# A nanobody against Klebsiella pneumoniae N(4)-acetylcytidine aminohydrolase

Target, N(4)-acetylcytidine aminohydrolase: MRDLILQLSKSSIYSTKPLAGRKTITIRDAAESHFKPGDVLRVGRYEDDGYFCTIAVTATSTVTLDTLTEQHAQQENMTLGQLRQVISDIYPGESQFYVIEFKTL

Starting nanobody (VHH): QVQLQESGGGSVQAGGSLRLSCVASGSSISNYILDWYRQAPGKQRELVAGISKDGRTDYGDFVKGRFTISRDNAKNTVYLQMDSLKPEDTAVYYCAAFPSDGSYLKPGYWGHGTQVTVSS

Computed backbone of the complex, before any changes:
């Protein structure tokens, strides 16, 4: 399940290459809480750090498992219950998460 | 902290060549992925070329073998050789450095850009 969020993010990012310009999100813990709107980020492939795409951060926000919305779940391509479970599996013991909204360049 | 400065831009006729340089200061580039990006007016910034710390390269699809990225870690410099230039290559070209640390989202250090203008 940990690989599901990473692979869904990679899969969402891989599958959004043809969808350049569409907004999408990724949900992270505090270690990745420092991005801000206007940041340009390089996305590398998990396995070899090869270039996958470049994204521009458009918005950031914070959530808890209880304040996740159906929109967050839709953007992660899962149900809200699945999203909560996946986040809990990847970030056990964490209570606050950071939503990074971006568009692919 | 890495600071990047591009040079070598300018005006050139279609079919011509330019060599861009990007000199880094503040830290060695040996543990960085180095990219060239470009941005034309009204368009989104796009990858032109990238080179890993191990020398592996990636190119934007539009490059089609016309450009070559290289790095010289001893001179703390990355280069972009641009051949067979076309008017659609007209853009500001940016150098960027990203840590080579295995995460898939990387904030980068960016240069200020150098203008390339290709006349038909």
């Amino acid at each position: 399940m940990r690989d599901l969020i990473l692979q869904l993010s990679k899969s969402s990012i891989y599958s959004t290459k043809p969808l350049a310009g569409r907004k999408t999100i990724t949900i992270r813990d505090a270690a990745e809480s420092h991005f801000k709107p206007g940041d340009v980020l390089r996305v590398g492939r998990y396995e070899d750090d090869g270039y996958f795409c470049t994204i521009a951060v458009t918005a950031t926000s914070t959530v808890t498992l209880d304040t996740l919305t159906e929109q967050h779940a839709q953007q992660e391509n899962m149900t809200l219950g699945q999203l909560r479970q996946v986040i809990s599996d990847i970030y056990p013991g964490e209570s606050q998460f950071y939503v990074i909204e971006f568009k692919t360049l | 902290q890495v600071q990047l400065q591009e040079s070598g831009g300018g005006s050139v006729q279609a079919g011509g060549s330019l060599r861009l340089s990007c000199v880094a200061s503040g830290s060695s580039i040996s543990n960085y992925i180095l990219d060239w990006y470009r941005q034309a007016p009204g368009k989104q910034r796009e990858l032109v070329a990238g080179i890993s710390k191990d020398g592996r390269t990636d190119y934007g699809d539009f490059v089609k073998g016309r450009f070559t990225i290289s790095r010289d870690n001893a001179k703390n410099t990355v280069y972009l050789q641009m051949d067979s230039l076309k008017p659609e290559d007209t853009a500001v070209y940016y150098c960027a450095a990203f840590p080579s640390d295995g995460s898939y989202l990387k904030p980068g250090y960016w240069g200020h850009g150098t203008q390339v203008t290709v006349s038909s």

The site centers on the target's Asp39–Gly44 strand and the following loop, which carries Asp48, Asp49 and Tyr51. The binder's CDR3 pairs with that strand through backbone hydrogen bonds, while CDR1 meets target Arg42 and CDR2 meets the loop. Numbering is sequential along each chain, with no antibody scheme applied.

All structures and binding outcomes here come from prediction, and none has been measured. Each trial is built on and compared with the template, the best design up to that point.

## Trial 1: S103R

Flag on S103R: possible affinity gain, by prediction. Binder Ser103, in CDR3, only grazes target Asp49, and arginine does no more, so the contacts leave the gain unexplained. A positive charge may suit these acidic surroundings. S103R enters the template.

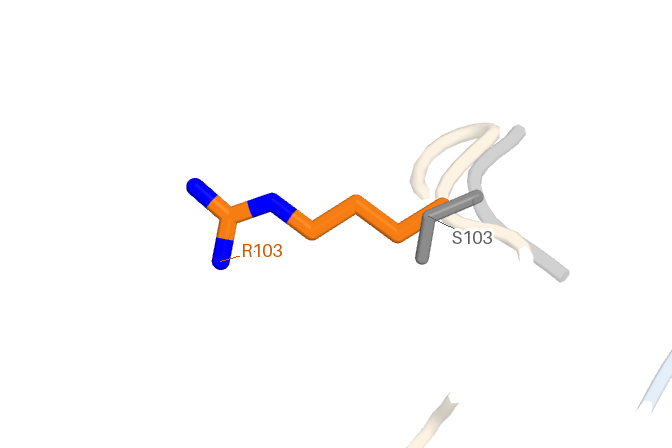
S103R, with the old side chain gray and the new one orange; target residues are blue in close-ups, but none is near enough to appear here. Dashes in these pictures mark polar contacts in a single prediction; the text goes by what most predictions agree on, which may be fewer bonds.

## Trial 2: F98H/Y104I

One would expect F98H/Y104I to bind more weakly than the template. In the template's CDR3, Phe98 rests against target Arg42, while Tyr104 touches target Ile5 and makes a backbone hydrogen bond with Gly44. The variant cannot be placed reliably on the target. Losing either large aromatic ring could be responsible, and neither mutation is kept.

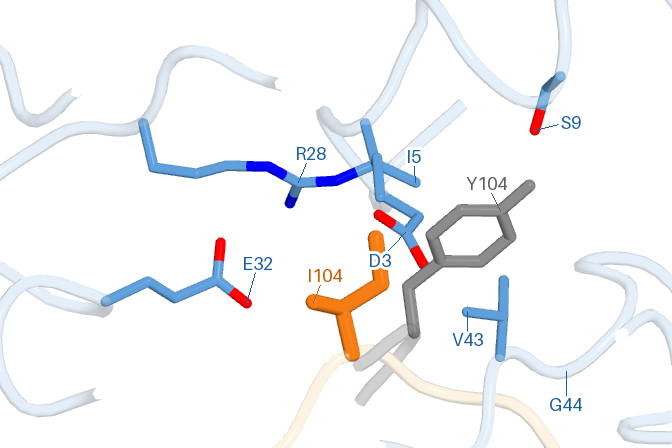
Y104I near target Ile5, Val43 and Gly44, with the variant laid onto the template's pose.

## Trial 3: L105I/P107N

For binding to the target, L105I/P107N is predicted to be strongly beneficial. At binder position 105, leucine contacts target Arg28, Phe35 and Val43; isoleucine keeps the last two and trades Arg28 for Leu41. Binder Asn107 retains proline's packing against target Phe35 and Leu41 and adds a hydrogen bond to Asp39.

A better fit to the hydrophobic patch and a new polar bond at its edge are both plausible contributors, though their shares are unknown. Both mutations carry forward.

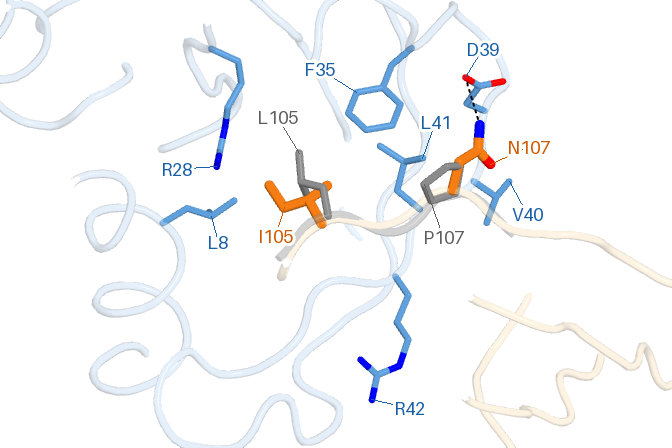
L105I/P107N beside target Phe35, Asp39 and Leu41.

## Trial 4: R56E/F98I/N107D

Introduce R56E/F98I/N107D and what you get is a steep decline in predicted binding. In the template, Arg56 of CDR2 hydrogen-bonds to the backbone of target Asp48, Phe98 lies against target Arg42, and Asn107 bonds to target Asp39. No convincing complex emerges for the variant. It brings a carboxylate toward each of those aspartates, suggesting repulsion, but it also removes the ring at 98. The template stands.

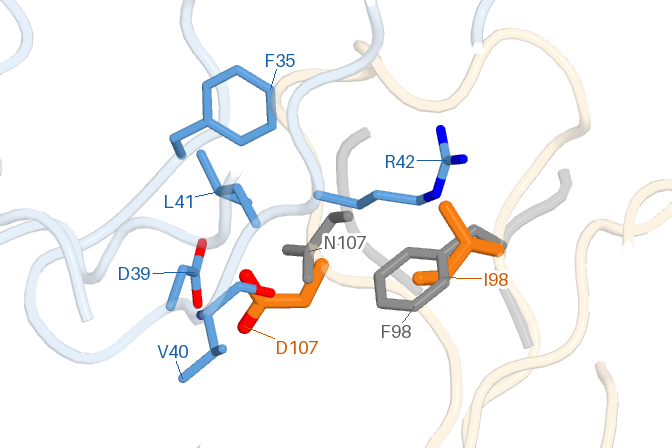
N107D and F98I near target Asp39 and Arg42, with the variant overlaid on the template's pose.

## Trial 5: K106A

If you make K106A in this binder, predicted binding goes down. Alanine preserves the backbone hydrogen bond from this CDR3 position to target Arg42, but loses lysine's salt bridge with target Asp49. As this is a single mutation, it suggests that the charge pair adds something beyond the strand pairing. Lys106 stays.

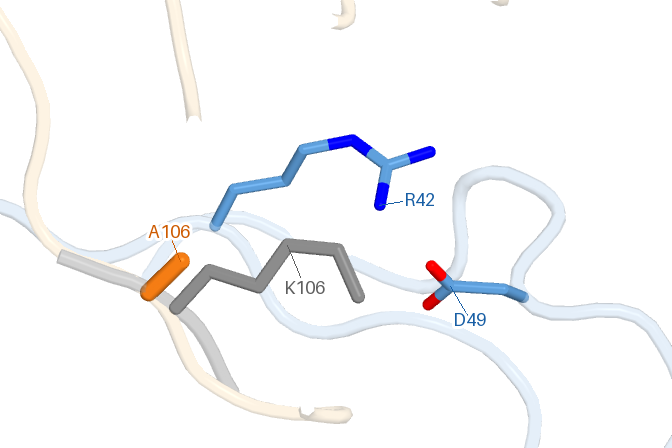
K106A with target Arg42 and Asp49.

## Trial 6: Y104H

Flag on Y104H: possibly no change in predicted affinity. Histidine keeps the binder's backbone hydrogen bond with target Gly44 and gives up tyrosine's packing against target Tyr46. That ring contact therefore seems dispensable in this setting. With no clear gain, the template retains Tyr104.

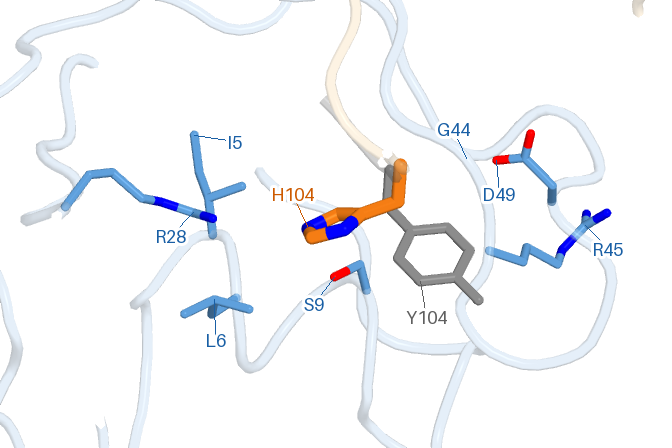
Y104H near target Gly44, Arg45 and Asp49.

## Trial 7: I33E/D58V/G102E

One would expect I33E/D58V/G102E to bind far more weakly than the template. Binder Ile33, in CDR1, ordinarily leans on target Arg42. Asp58, in CDR2, sits against target Tyr51 and hydrogen-bonds to its backbone, while Gly102 has no lasting contact.

The variant's placement is uncertain. Valine's side chain cannot form the Asp58 bond, and two added glutamates may sit poorly on a surface with several acids of its own. No single cause is isolated, and the set is dropped.

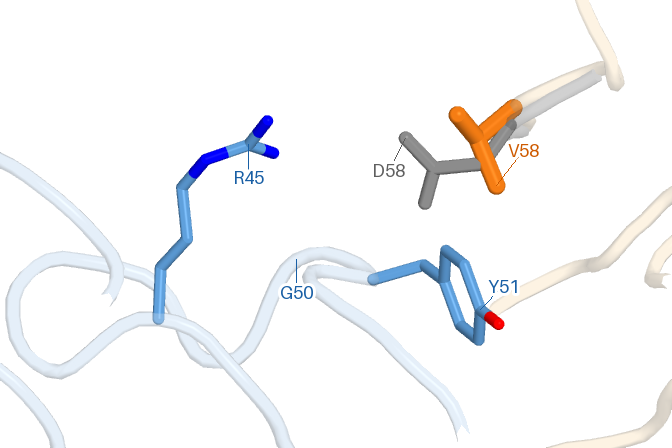
D58V near target Gly50 and Tyr51, with the variant superposed on the template's pose.

## Trial 8: I33P/D35Y/N107T

For binding to the target, I33P/D35Y/N107T is predicted to be severely detrimental. Two mutations affect the partners of target Arg42: binder Ile33, which packs against it, and binder Asp35, which forms a salt bridge with it. The third replaces the asparagine bonded to target Asp39.

No dependable binding geometry is found. Tyrosine cannot supply the negative charge, proline may distort CDR1, and threonine may be too short to reach the aspartate. None is adopted.

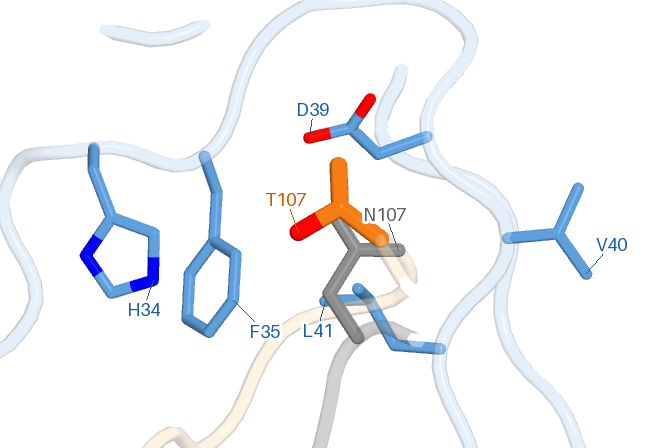
N107T near target Phe35, Asp39 and Leu41, with the variant placed in the template's pose.

## Trial 9: I33F/D35V

Introduce I33F/D35V and what you get is a large drop in expected binding. Both binder positions face target Arg42, and the variant cannot be docked with confidence. Replacing the salt bridge with purely nonpolar surroundings may leave the arginine's charge unsatisfied, though crowding by Phe33 is also possible. The template keeps Ile33 and Asp35.

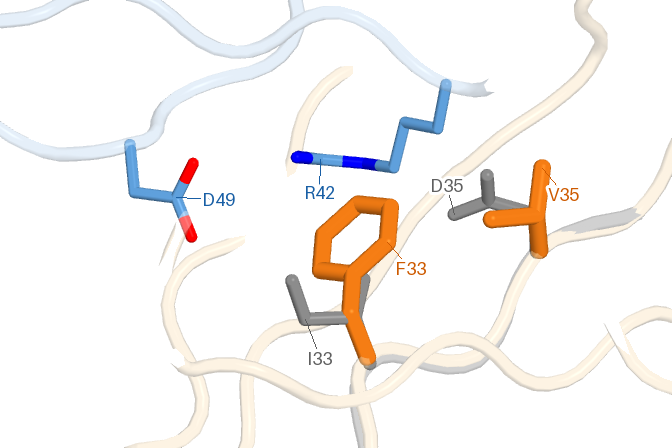
I33F/D35V near target Arg42 and Asp49, with the variant laid onto the template's pose.

## Trial 10: G102F

If you make G102F in this binder, predicted binding stays about where it is. Neither glycine nor phenylalanine at this CDR3 position touches the target consistently. There appears to be room for a large side chain but little for it to grip, and Gly102 remains.

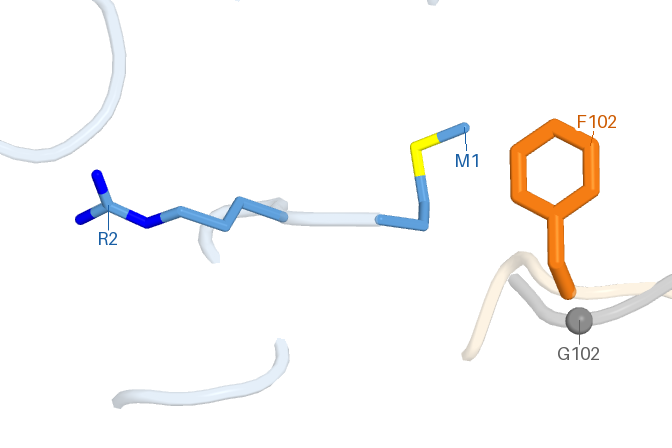
G102F with target Met1 and Arg2.

## Trial 11: D58H/N107F

Flag on D58H/N107F: possible affinity loss, by prediction. Binder His58 still rests on target Tyr51 but lacks the hydrogen bond to its backbone. Binder Phe107 lies against target Asp39 and Leu41, losing asparagine's bond to Asp39 and its contact with Phe35.

The salt bridge from binder Asp35 to target Arg42 also disappears. Ring packing seems a poor exchange for these three polar links, and the pair is discarded.

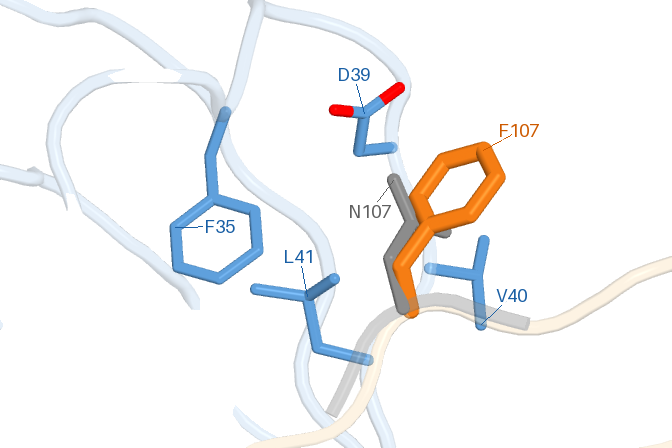
N107F among target Phe35, Asp39, Val40 and Leu41.

## Trial 12: F98K/Y104F/I105L

One would expect F98K/Y104F/I105L to bind much more weakly than the template. The modelled nanobody adopts a different pose. Its residue 98 leaves target Arg42 to pack and hydrogen-bond with Tyr14. Residue 104 exchanges target Gly44 and Tyr46 for a backbone hydrogen bond to Thr26, and residue 105 abandons the Phe35, Leu41 and Val43 patch for Ile90.

A lysine facing target Arg42 could destabilize the original arrangement, although the other mutations may contribute. The template is unchanged.

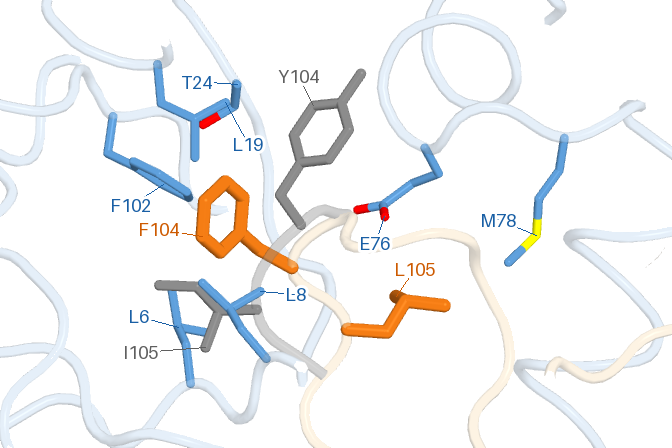
Y104F/I105L near target Leu6, Leu8, Leu19 and Thr24, with the old binder laid onto the new pose.

## Trial 13: D35E/G102M/N107F

For binding to the target, D35E/G102M/N107F is predicted to be detrimental. Binder Glu35 maintains the salt bridge with target Arg42, and Met102 finds no stable partner. Phe107 again touches target Asp39 and Leu41 without the hydrogen bond or the Phe35 contact. Its presence in two weaker variants makes it the likeliest cause, but the longer acid at 35 could also matter. Nothing carries forward.

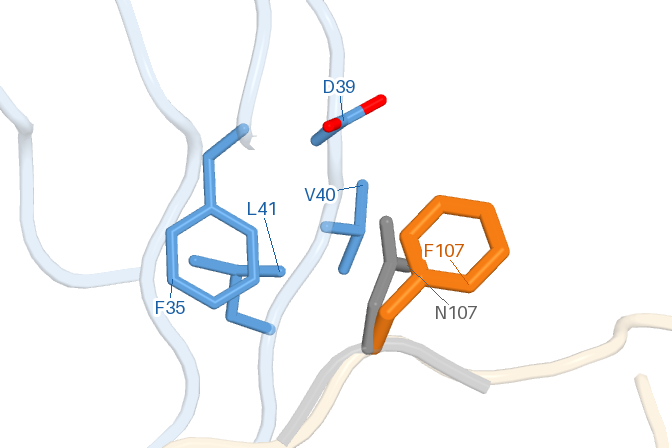
N107F beside target Phe35, Asp39 and Leu41.

## Trial 14: R56K

Introduce R56K and what you get is no real shift in predicted binding. Lysine loses the CDR2 hydrogen bond to the backbone of target Asp48, and elsewhere binder Asn107 slips off target Phe35. Neither contact seems essential here, though the retained positive charge may still be useful. The template keeps Arg56.

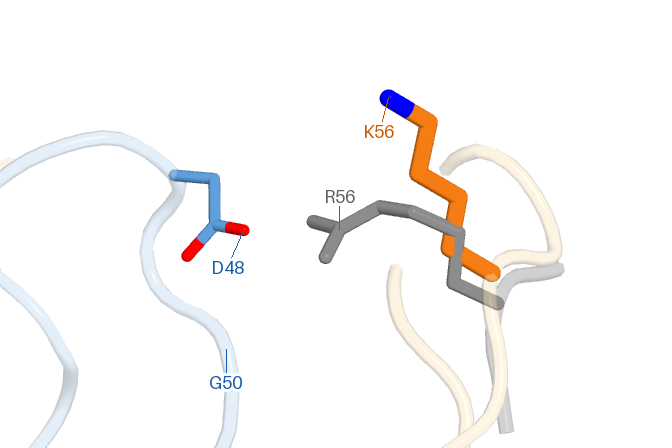
R56K with target Asp48 and Gly50.

## Trial 15: F98V/Y104K/N107K

If you make F98V/Y104K/N107K in this binder, predicted binding goes down sharply. Binder Val98 still touches target Arg42. Lys104 keeps the bond to target Gly44, packs along Arg45 and Tyr46, and hydrogen-bonds to the Tyr46 backbone. Lys107 retains the packing at its position and forms a salt bridge with target Asp39.

These favorable-looking contacts do not explain the loss. Removing two aromatic rings or partly burying two lysines may carry a cost. The set is dropped.

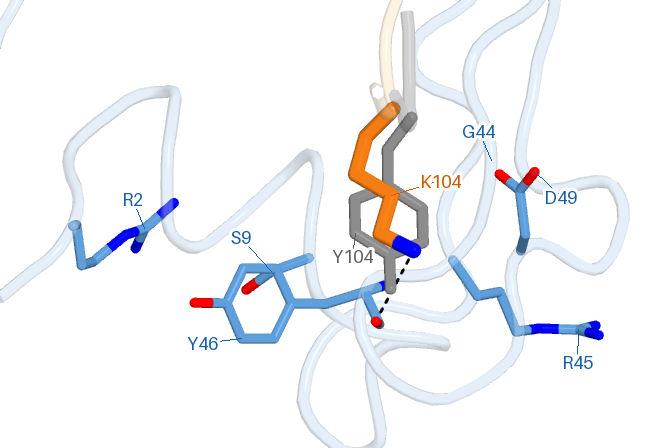
Y104K near target Gly44, Arg45, Tyr46 and Asp49.

## Trial 16: S52N/D101R/Y104H

Flag on S52N/D101R/Y104H: possible affinity gain, by prediction. Binder positions 52 and 101 have no persistent target contact before or after. His104 keeps the backbone bond with target Gly44, packs against Gly44, Tyr46 and Asp49, and hydrogen-bonds to Asp49 and the Tyr46 backbone. Binder Arg56 trades its bond to the target Asp48 backbone for a salt bridge with that residue, and binder Arg103 gains one with target Asp29.

Y104H alone was neutral in trial 6, so the gain appears to need at least one companion mutation. The charge reversal at 101 may favor the approach to this acidic surface. All three enter the template.

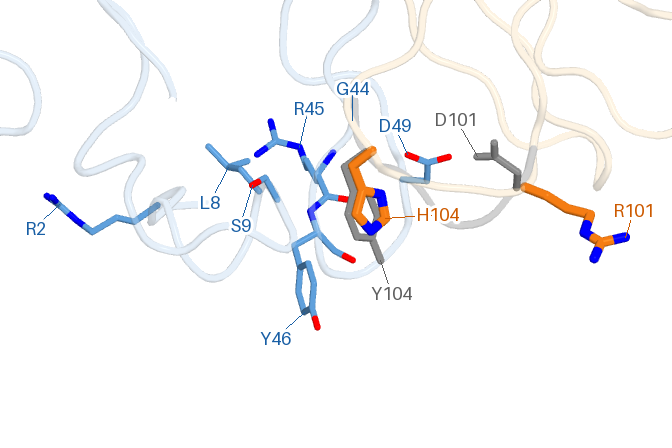
Y104H and D101R near target Gly44, Tyr46 and Asp49.

## The final design

The best design overall is the trial 16 variant, which carries S52N/D101R/S103R/Y104H/L105I/P107N. It is predicted to bind far better than the starting nanobody, with a confidently modelled interface.

Final sequence: QVQLQESGGGSVQAGGSLRLSCVASGSSISNYILDWYRQAPGKQRELVAGINKDGRTDYGDFVKGRFTISRDNAKNTVYLQMDSLKPEDTAVYYCAAFPSRGRHIKNGYWGHGTQVTVSS

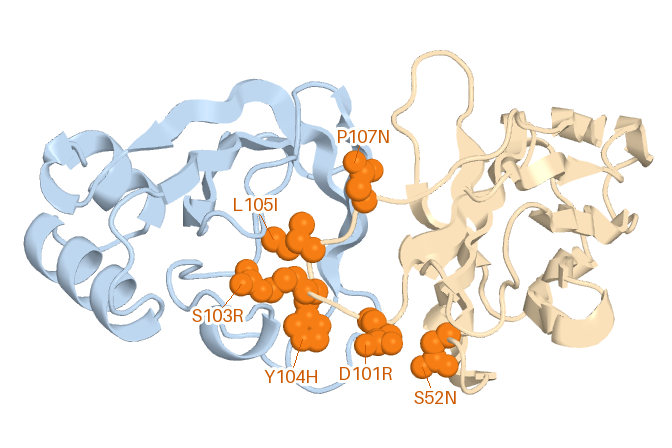
The whole final complex, with the target pale blue, the binder pale orange and the side chains that differ from the start as orange spheres.

## What this target wants from a binder

The predictions favor a CDR3 that pairs with the target's strand, through the backbones of binder 104 and 106 at target Gly44 and Arg42. Between them, hydrophobic Ile105 covers target Phe35, Leu41 and Val43, and neighboring Asn107 supplies an amide for target Asp39. Position 104 accommodates tyrosine or histidine. From the framework, Tyr37, Leu47 and Trp110 meet target Thr54, Tyr51 and Val40, respectively, though none was varied.

Around target Arg42, the favored arrangement is an acid at binder 35 with Ile33 and aromatic Phe98 alongside. Every variant altering these is predicted to be weaker, always in combination with another mutation. The same holds for binder Asp58, which bonds to the backbone of target Tyr51.

The target's acids are best matched by positive side chains: binder Lys106 for Asp49, Arg103 for Asp29 and Glu32, and Arg56 for Asp48. Single mutations support the first two choices, while 56 also accepts lysine and 102 tolerates bulk.

The predictions argue against removing the Lys106 charge and, less directly, against acids facing target Asp39 or Asp48, an uncharged residue at binder 35, or a bulky replacement for Asn107.